# Computed mutations in a nanobody against a Lolium 3'-5' exonuclease domain-containing protein

The target was a 3'-5' exonuclease domain-containing protein from Lolium.

Target sequence (possibly a single domain): MEHLARNPAPLTQVYHLMAEGMSFKVMVALRARRVEKWIKCVKRDYLENAPIKCVGLDCEFTNPREGDQRAAILQLSAVSENLVFQICRADEVPQALKEFLQDGSIRFCGAAIGKDVEKLSPYDIHITSAYDLQ

Starting nanobody sequence (numbered sequentially, not by an antibody scheme): QVQLVESGGGLVQAGGSLRLSCAASGSSDYIFAMGWYRQAPGKQREVVATSLSSGRTNYADSVKGRFTISRDNDKNTVDLQMNNLKPEDTADYYCRAFALGPDGTVKSYWGQGTQVTVSS

Predicted structure:
Amino acid sequence: MEHLARNPAPLTQVYHLMAEGMSFKVMVALRARRVEKWIKCVKRDYLENAPIKCVGLDCEFTNPREGDQRAAILQLSAVSENLVFQICRADEVPQALKEFLQDGSIRFCGAAIGKDVEKLSPYDIHITSAYDLQ
Amino acid sequence: QVQLVESGGGLVQAGGSLRLSCAASGSSDYIFAMGWYRQAPGKQREVVATSLSSGRTNYADSVKGRFTISRDNDKNTVDLQMNNLKPEDTADYYCRAFALGPDGTVKSYWGQGTQVTVSS
């Protein structure tokens, strides 16, 4: 049986998507501080010693009728740790996230990732190593 | 509201294959994860495989190497290719989707299920 652990909405919500040891989880985050913690843990636990550093990336975009389009949601996936960051509604975009995405030693991978990269630039986010899986 | 429509279940002999399909419709919410779950008679529902919109996948140990989950983000579909089926794979199979709305609320949705029976 899968356990869904839900923190108080809408700030932070954690979902465990595999029941076996609770090892595959998604953090749905609104606050920069949660994003900073996620990055720190992922770098320490999964990326620091990895021979190839690869992180999955996906975005959802804002409604173009509501102004210039930008990323509304940023998903990042590293091994069993996954983040869904509501970037357009966040209190701030943390410097740690900008530095994480600019780190040239990390390959960011996704389908049609070029458009995702474009729509992150309004947040002053620049991805150094993006790889399109399409 | 997200609506999930499953297809592909049926009766198959042990060692055979089936492909399950699930399509999500009816909402502009961001579906950040989709997956397949199963429930055998008298047992608790268990996760089989999950796919994130970022491309990350994961599998229950009992199906690794035999089942492959695949997702099309543009169509919001998720398929489960089930190979080398065993009688213990007999269950109702359910599609699940996790959606994040513009208000920051997460909801999960279930399909009605599709029966898979593996005969020996």
């Amino acid at each position: 049986m899968e356990h869904l652990a839900r923190n108080p909405a809408p700030l932070t919500q954690v979902y465990h998507l595999m029941a076996e040891g609770m090892s595959f989880k998604v953090m749905v985050a609104l606050r920069a501080r949660r994003v900073e913690k996620w990055i720190k843990c992922v770098k320490r636990d999964y990326l620091e010693n990895a021979p190839i550093k690869c992180v999955g990336l996906d975005c959802e975009f804002t409604n173009p009728r509501e102004g210039d389009q930008r990323a509304a949601i940023l998903q990042l996936s590293a091994v069993s740790e996954n983040l869904v960051f509501q970037i357009c509604r966040a209190d701030e975009v943390p410097q740690a996230l900008k530095e994480f995405l600019q780190d040239g030693s990390i390959r960011f991978c996704g389908a049609a990732i070029g458009k995702d990269v474009e729509k992150l630039s309004p947040y002053d986010i620049h991805i150094t190593s993006a790889y399109d899986l399409q | 509201q997200v609506q999930l429509v499953e297809s592909g279940g049926g009766l198959v002999q042990a060692g055979g294959s089936l492909r399950l399909s699930c399509a999500a419709s009816g909402s502009s919410d961001y579906i950040f994860a989709m997956g397949w779950y199963r429930q055998a008679p008298g047992k608790q529902r268990e996760v089989v495989a999950t796919s994130l919109s970022s491309g990350r996948t994961n599998y229950a140990d009992s199906v690794k190497g035999r089942f492959t989950i695949s997702r099309d983000n543009d169509k919001n579909t998720v398929d489960l290719q089930m190979n080398n089926l065993k009688p213990e794979d007999t269950a109702d199979y359910y599609c699940r989707a996790f959606a994040l709305g513009p208000d920051g609320t997460v909801k999960s949705y279930w399909g009605q299920g599709t029966q898979v029976t593996v005969s020996s």

All structures and outcomes described here were computed, and none came from a measurement.

## 1. Ser54 to Thr and Asn58 to Leu

Mutating the binder's Ser54 to Thr and Asn58 to Leu, both in CDR2, made the modelled interaction stronger than in the starting design. Thr54 kept the hydrogen bond to target Ser77 and, with one more methyl group, added packing against target Asp58 and Ser77. Asn58 had rested on target Met18 and Phe24, whereas Leu58 covered target Ala19, Met22, Ser23 and Phe24, a mostly nonpolar patch that plausibly suited it. Both mutations were carried forward as the running best.

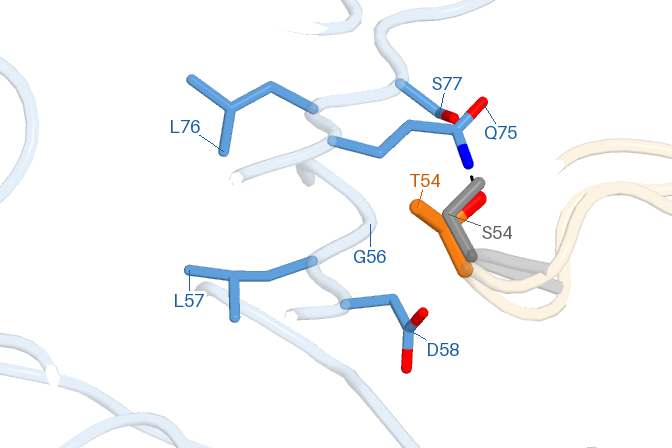
Ser54 to Thr, with the old side chain in gray, the new one in orange and target residues, including Asp58, Gln75 and Ser77, in blue. Only one of the repeated predictions is pictured each time, with dashes for its possible hydrogen bonds; the discussion ignores those that don't recur across predictions.

## 2. Leu58 to Met and Gly104 to Val

Predicted affinity was lower with Leu58 to Met in CDR2 and Gly104 to Val in CDR3. Met58 occupied much the same patch but no longer reached target Ser23. Val104 retained the backbone hydrogen bond to target Gln13 and added contact with target Gln86. Elsewhere, binder Phe32 lost its backbone hydrogen bond to target Gln75, which may have helped offset that gain. Neither mutation was kept.

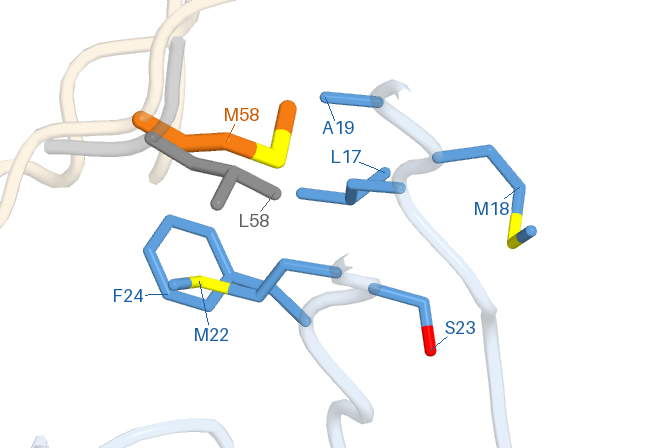
Leu58 to Met beside target Ala19, Met22, Ser23 and Phe24.

## 3. Ser53 to Thr and Asp103 to Tyr

Ser53 to Thr in CDR2, with Asp103 to Tyr in CDR3, was predicted to impair binding and was discarded. Like serine, Thr53 hydrogen-bonded to target Asp58 and Gln75, and residue 103 only grazed the target in either form. These contacts did not explain the decline, although binder Val47, Leu52 and Leu58 each lost some packing.

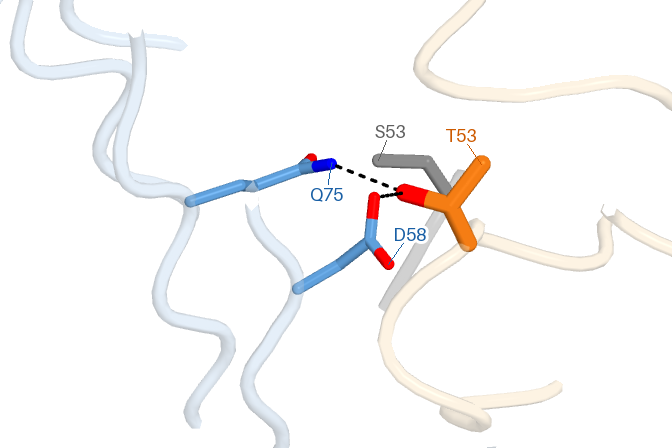
Ser53 to Thr with target Asp58 and Gln75.

## 4. Ser28 to Asn and Ser53 to His

The modelled interaction became much weaker when Ser28 to Asn in CDR1 was combined with Ser53 to His. Position 28 gave up only a marginal contact with target Glu60. His53 still lay against target Asp58 but formed neither of serine's hydrogen bonds, and neighboring Thr54 lost its packing on that aspartate. The imidazole ring may have been too bulky for the site. The running best was unchanged.

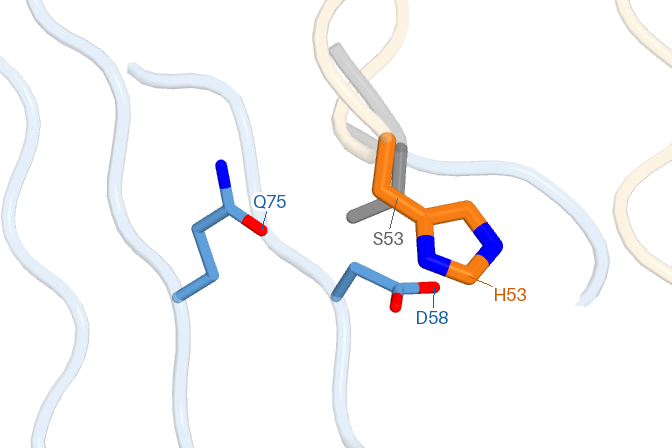
Ser53 to His beside target Asp58 and Gln75.

## 5. Leu52 to Phe and Arg56 to Asn

Two CDR2 mutations, Leu52 to Phe and Arg56 to Asn, were together predicted to improve binding. Phe52 met target Phe24 and Asn82 as leucine had, and binder Phe98 gained contact with target Phe24, suggesting a favorable aromatic cluster. The shorter Asn56 touched only target Ser77, giving up arginine's packing on target Phe24 and Val79 and its hydrogen bond to the latter's backbone. The contributions could not be separated, and both mutations entered the running best.

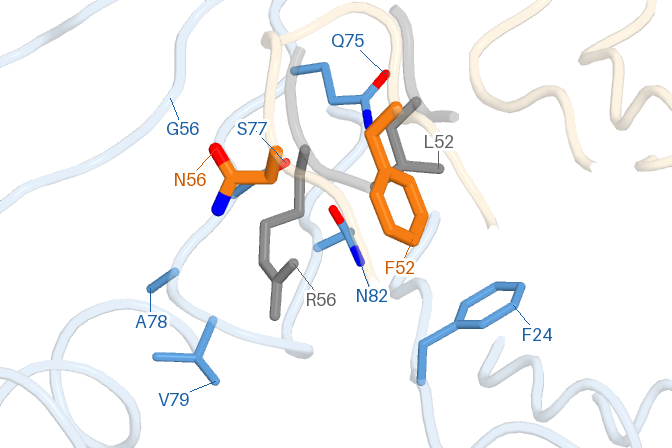
Leu52 to Phe and Arg56 to Asn among target Phe24, Ser77, Val79 and Asn82.

## 6. Ser53 to Asn and Gly55 to Thr

Ser53 to Asn and Gly55 to Thr in CDR2 gave far lower predicted affinity and were dropped. Asn53 hydrogen-bonded to target Ser77 instead of target Asp58 and Gln75. Thr55 reached target Gly56, Cys109 and Leu133, where glycine had made little contact. However, the nanobody shifted and its Tyr30 lost its own hydrogen bonds to target Asp58 and Gln75, so the added bulk may have displaced more useful interactions.

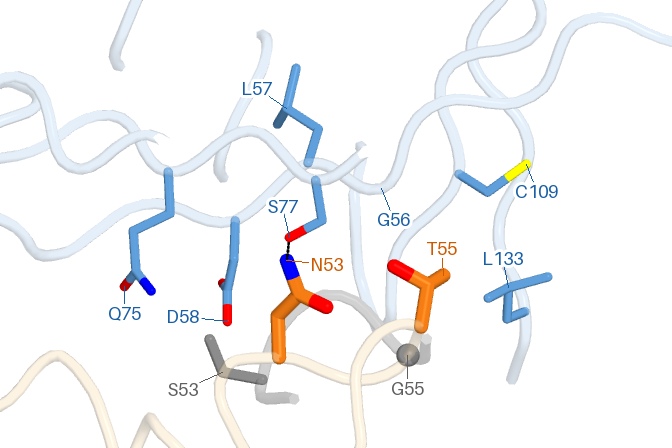
Ser53 to Asn and Gly55 to Thr with target Asp58, Gln75, Ser77, Cys109 and Leu133.

## 7. Thr54 to Asp and Phe98 to Ser

With Thr54 to Asp in CDR2 and Phe98 to Ser in CDR3, the modelled interaction was much weaker, and the running best stood. The variant could not be placed reliably on the target, so only the former contacts offered clues. Aspartate would have put a negative charge where threonine packed against target Asp58, and serine would have removed an aromatic partner of target Phe24. Either could have been responsible.

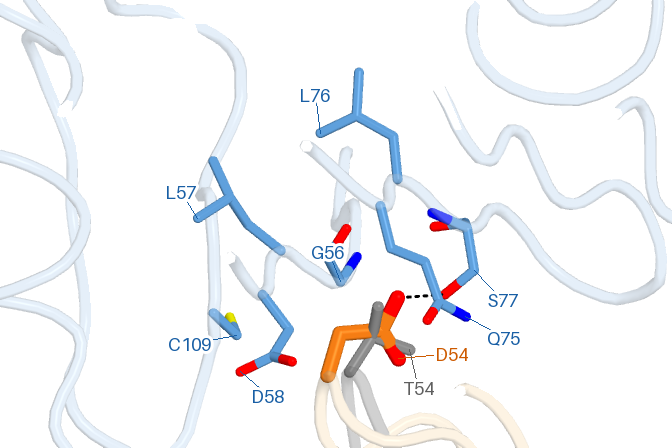
Thr54 to Asp with target Gly56, Leu57, Asp58, Gln75 and Ser77.

## 8. Ser53 to Leu and Arg96 to Asn

Combining Ser53 to Leu with Arg96 to Asn in CDR3 was predicted to impair binding severely. Leu53 placed a larger, nonpolar side chain against target Asp58 without serine's hydrogen bonds, and binder Thr54 lost contact with that residue. Neutral Asn96 could not maintain arginine's salt bridge to target Glu2. Crowding and the lost charge pair were both plausible causes, and neither mutation was retained.

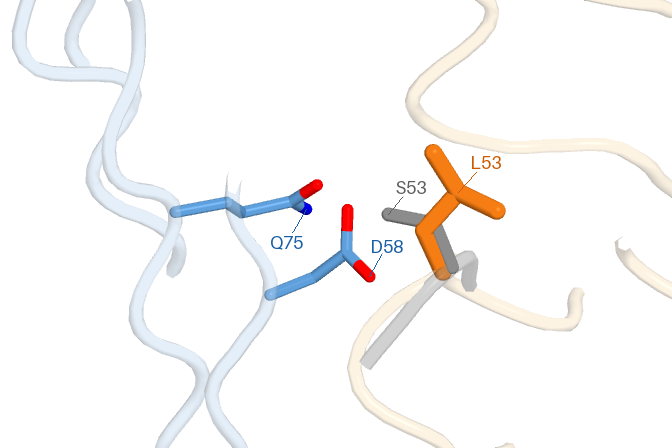
Ser53 to Leu next to target Asp58 and Gln75.

## 9. Ser53 to Pro and Val106 to Ile

Predicted affinity was higher after Ser53 to Pro in CDR2 and Val106 to Ile in CDR3. Pro53 packed against target Asp58 and Gln75, indicating that serine's hydrogen bonds were dispensable; its compact ring may also have steadied the loop. Valine had only brushed target Val28 in the running best, whereas the longer Ile106 engaged target Tyr15 and Val28. Binder Phe32 recovered a backbone hydrogen bond to target Gln75, lost in variant 5, and binder Ala33 met target Phe24. This variant became the running best.

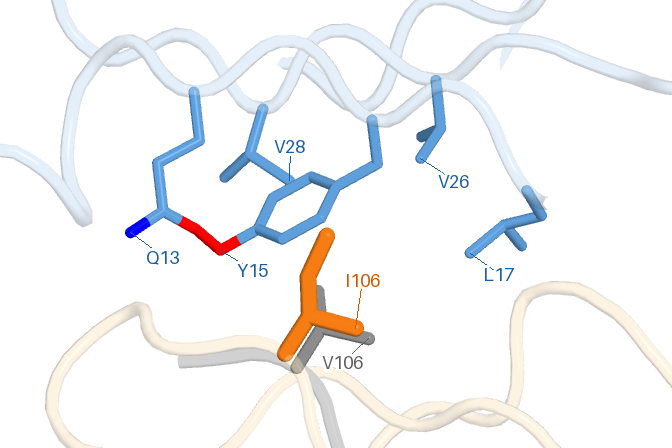
Val106 to Ile beside target Tyr15, Val26 and Val28.

## 10. Tyr30 to Leu and Leu58 to Ser

Tyr30 to Leu in CDR1 and Leu58 to Ser in CDR2 made the modelled interaction far weaker. Tyrosine had hydrogen-bonded to target Asp58 and Gln75 while lying against target Glu60 and Ile73; leucine kept only the last contact. Ser58 touched target Phe24 in place of target Met22 and Ser80, and the nanobody moved. Losses in both loops probably contributed, and the variant was set aside.

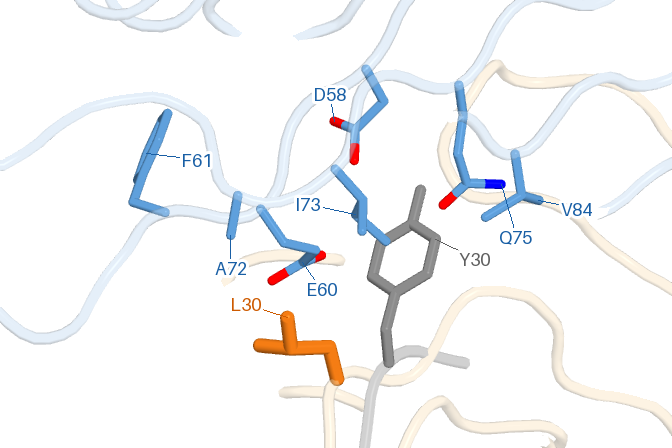
Tyr30 to Leu among target Asp58, Glu60, Ile73 and Gln75.

## 11. Phe52 to Gly and Pro53 to Leu

The adjacent mutations Phe52 to Gly and Pro53 to Leu lowered predicted affinity sharply and were not kept. Without a side chain, Gly52 scarcely reached target Phe24, which also lost contact with binder Phe98. Leu53 stayed against target Asp58 but left target Gln75. The pair probably both dismantled the aromatic cluster and loosened the loop.

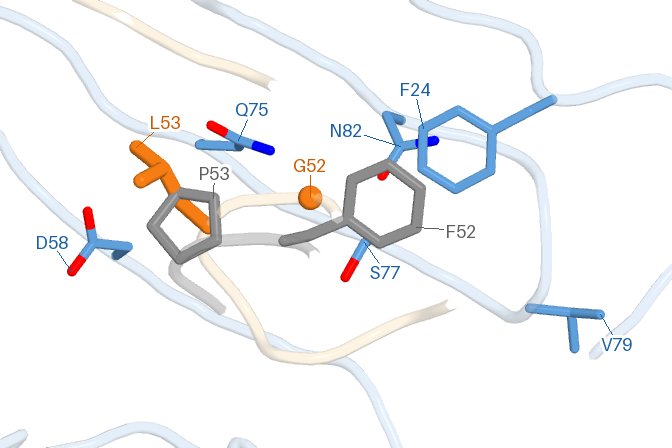
Phe52 to Gly and Pro53 to Leu with target Phe24, Asp58, Gln75 and Asn82.

## 12. Ser28 to His and Tyr30 to Ser

In CDR1, Ser28 to His and Tyr30 to Ser were predicted to impair binding greatly, leaving the running best in place. His28 found no consistent partner, where serine had skimmed target Glu60. Ser30 contacted only that glutamate. Although it retained a hydroxyl group, it was apparently too short to reproduce tyrosine's hydrogen bonds or its packing on target Ile73.

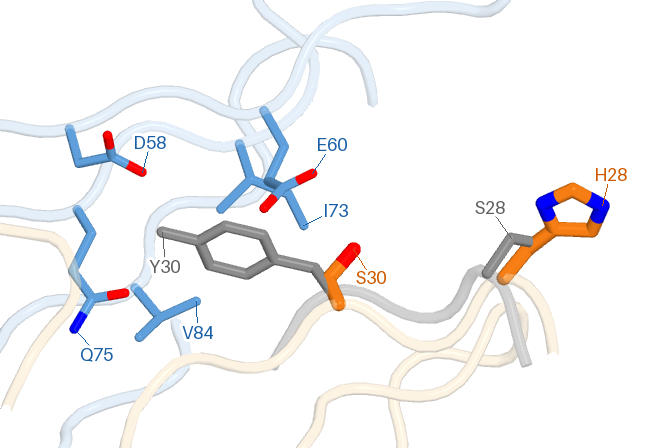
Tyr30 to Ser and Ser28 to His with target Asp58, Glu60, Ile73 and Gln75.

## 13. Ser28 to Thr and Phe52 to Leu

The modelled interaction got weaker with Ser28 to Thr and Phe52 to Leu. Thr28 made no lasting contact, and Leu52 kept phenylalanine's partners, target Phe24 and Asn82. The binder nevertheless changed position, and its Tyr30 lost the hydrogen bonds to target Asp58 and Gln75. The ring at position 52 may have helped seat the nanobody. Neither mutation was carried forward.

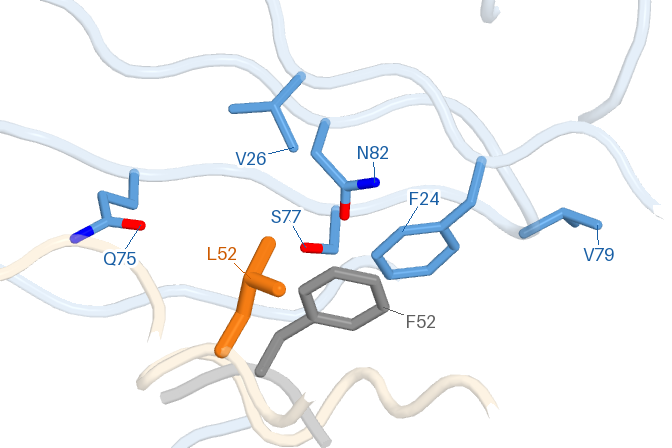
Phe52 to Leu beside target Phe24, Val26 and Asn82.

## 14. Ala33 to Leu and Leu100 to Gly

Predicted affinity was far lower for Ala33 to Leu in CDR1 with Leu100 to Gly in CDR3, and the pair was discarded. No dependable binding arrangement emerged. Alanine had already been touching target Phe24, so leucine may have crowded it, while glycine removed the side chain that had rested on target Val28 and Gln86.

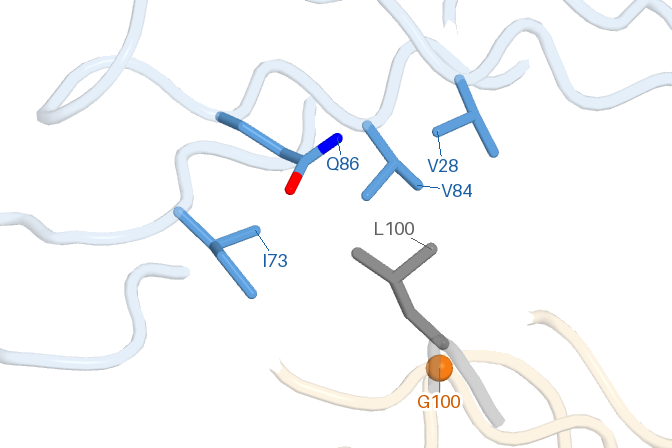
Leu100 to Gly, superimposed on the earlier design's pose, with target Val28, Ile73, Val84 and Gln86.

## 15. Ser28 to Asn and Asp103 to Tyr

Ser28 to Asn with Asp103 to Tyr left predicted affinity essentially unchanged, and the running best was retained. Asn28 remained at the fringe of target Glu60, and Tyr103 lost only a glancing contact with target Pro10. This tolerance suggested that the declines in variants 3 and 4 arose mainly at position 53, although those were made in an earlier design.

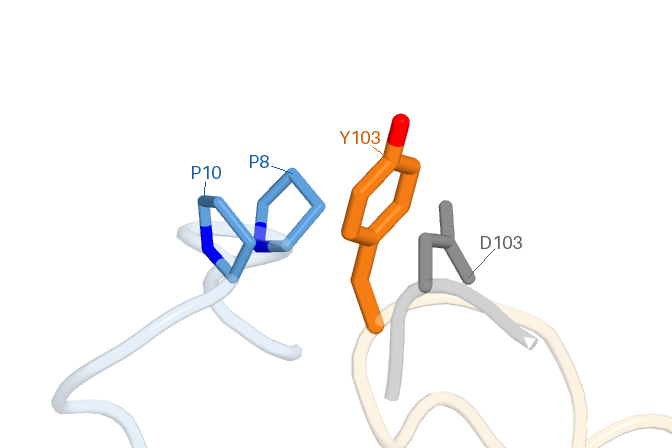
Asp103 to Tyr with target Pro8 and Pro10.

## 16. Ala33 to Ser and Thr54 to Val

A much weaker modelled interaction followed Ala33 to Ser and Thr54 to Val, so neither was adopted. The binder's placement was too uncertain to assign contacts. Valine resembles threonine in shape but lacks the hydroxyl that presumably bonded to target Ser77, and Ser33 would have brought a polar group against target Phe24. Their separate costs were unresolved.

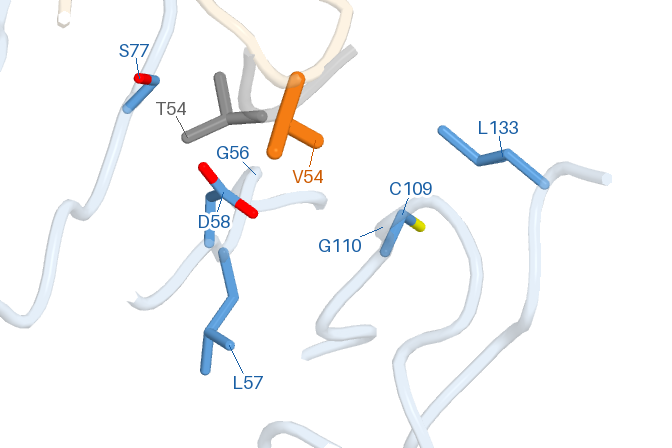
Thr54 to Val with target Gly56, Leu57, Asp58 and Ser77.

## 17. Phe52 to Leu and Ile106 to Val

Reverting Phe52 to Leu and Ile106 to Val was predicted to impair binding. Leu52 held target Phe24 but lost target Asn82, while Val106 still met target Tyr15 and Val28. The nanobody shifted, and its Ala33, Thr54 and Leu58 each lost some packing. As in variant 13, the result was consistent with a preference for phenylalanine at position 52, without isolating it. The running best stayed.

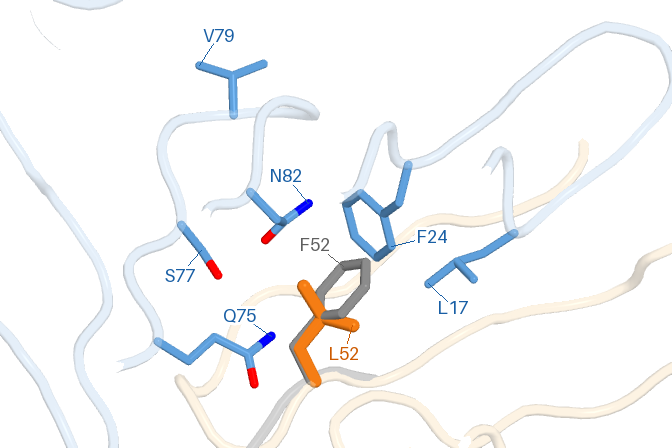
Phe52 to Leu with target Leu17, Phe24 and Asn82.

## Final design and predicted preferences

Variant 9 was the best overall, with a confidently modelled interface and far higher predicted affinity than the starting design. It carried Leu52 to Phe, Ser53 to Pro, Ser54 to Thr, Arg56 to Asn, Asn58 to Leu and Val106 to Ile.

Final sequence: QVQLVESGGGLVQAGGSLRLSCAASGSSDYIFAMGWYRQAPGKQREVVATSFPTGNTLYADSVKGRFTISRDNDKNTVDLQMNNLKPEDTADYYCRAFALGPDGTIKSYWGQGTQVTVSS

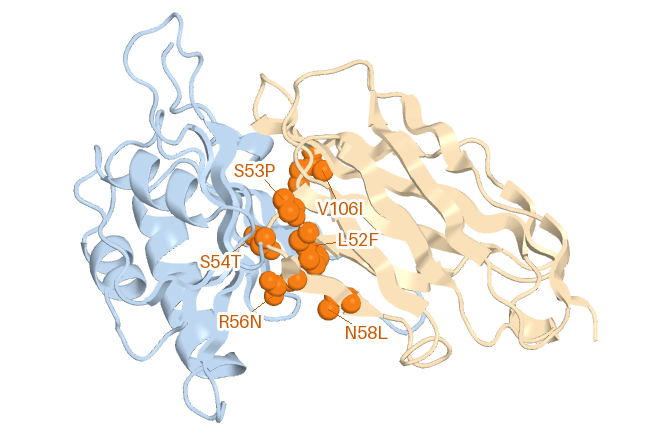
The final complex, with the target in pale blue, the binder in pale orange and side chains differing from the start as orange spheres.

Because mutations came in pairs, preferences at single positions remained inferences. At the polar site formed by target Asp58, Gln75 and Ser77, the predictions favored a binder with a long, hydrogen-bonding aromatic residue at 30 (Tyr), a compact residue at 53 (Pro or Ser) and a small hydroxyl-bearing one at 54 (Thr). Around target Met22 and Phe24, they favored binder phenylalanines at 52 and 98, a small nonpolar Ala33 and an aliphatic Leu58. Around target Val28, they favored the hydrophobic Leu100 and Ile106 of CDR3. Asparagine sufficed at binder position 56, and peripheral positions 28 and 103 tolerated change.

The predictions argued against adding bulk at binder position 53, charge or hydroxyl loss at 54, a larger or polar residue at 33, and shortening the side chains at 30, 52, 98 or 100.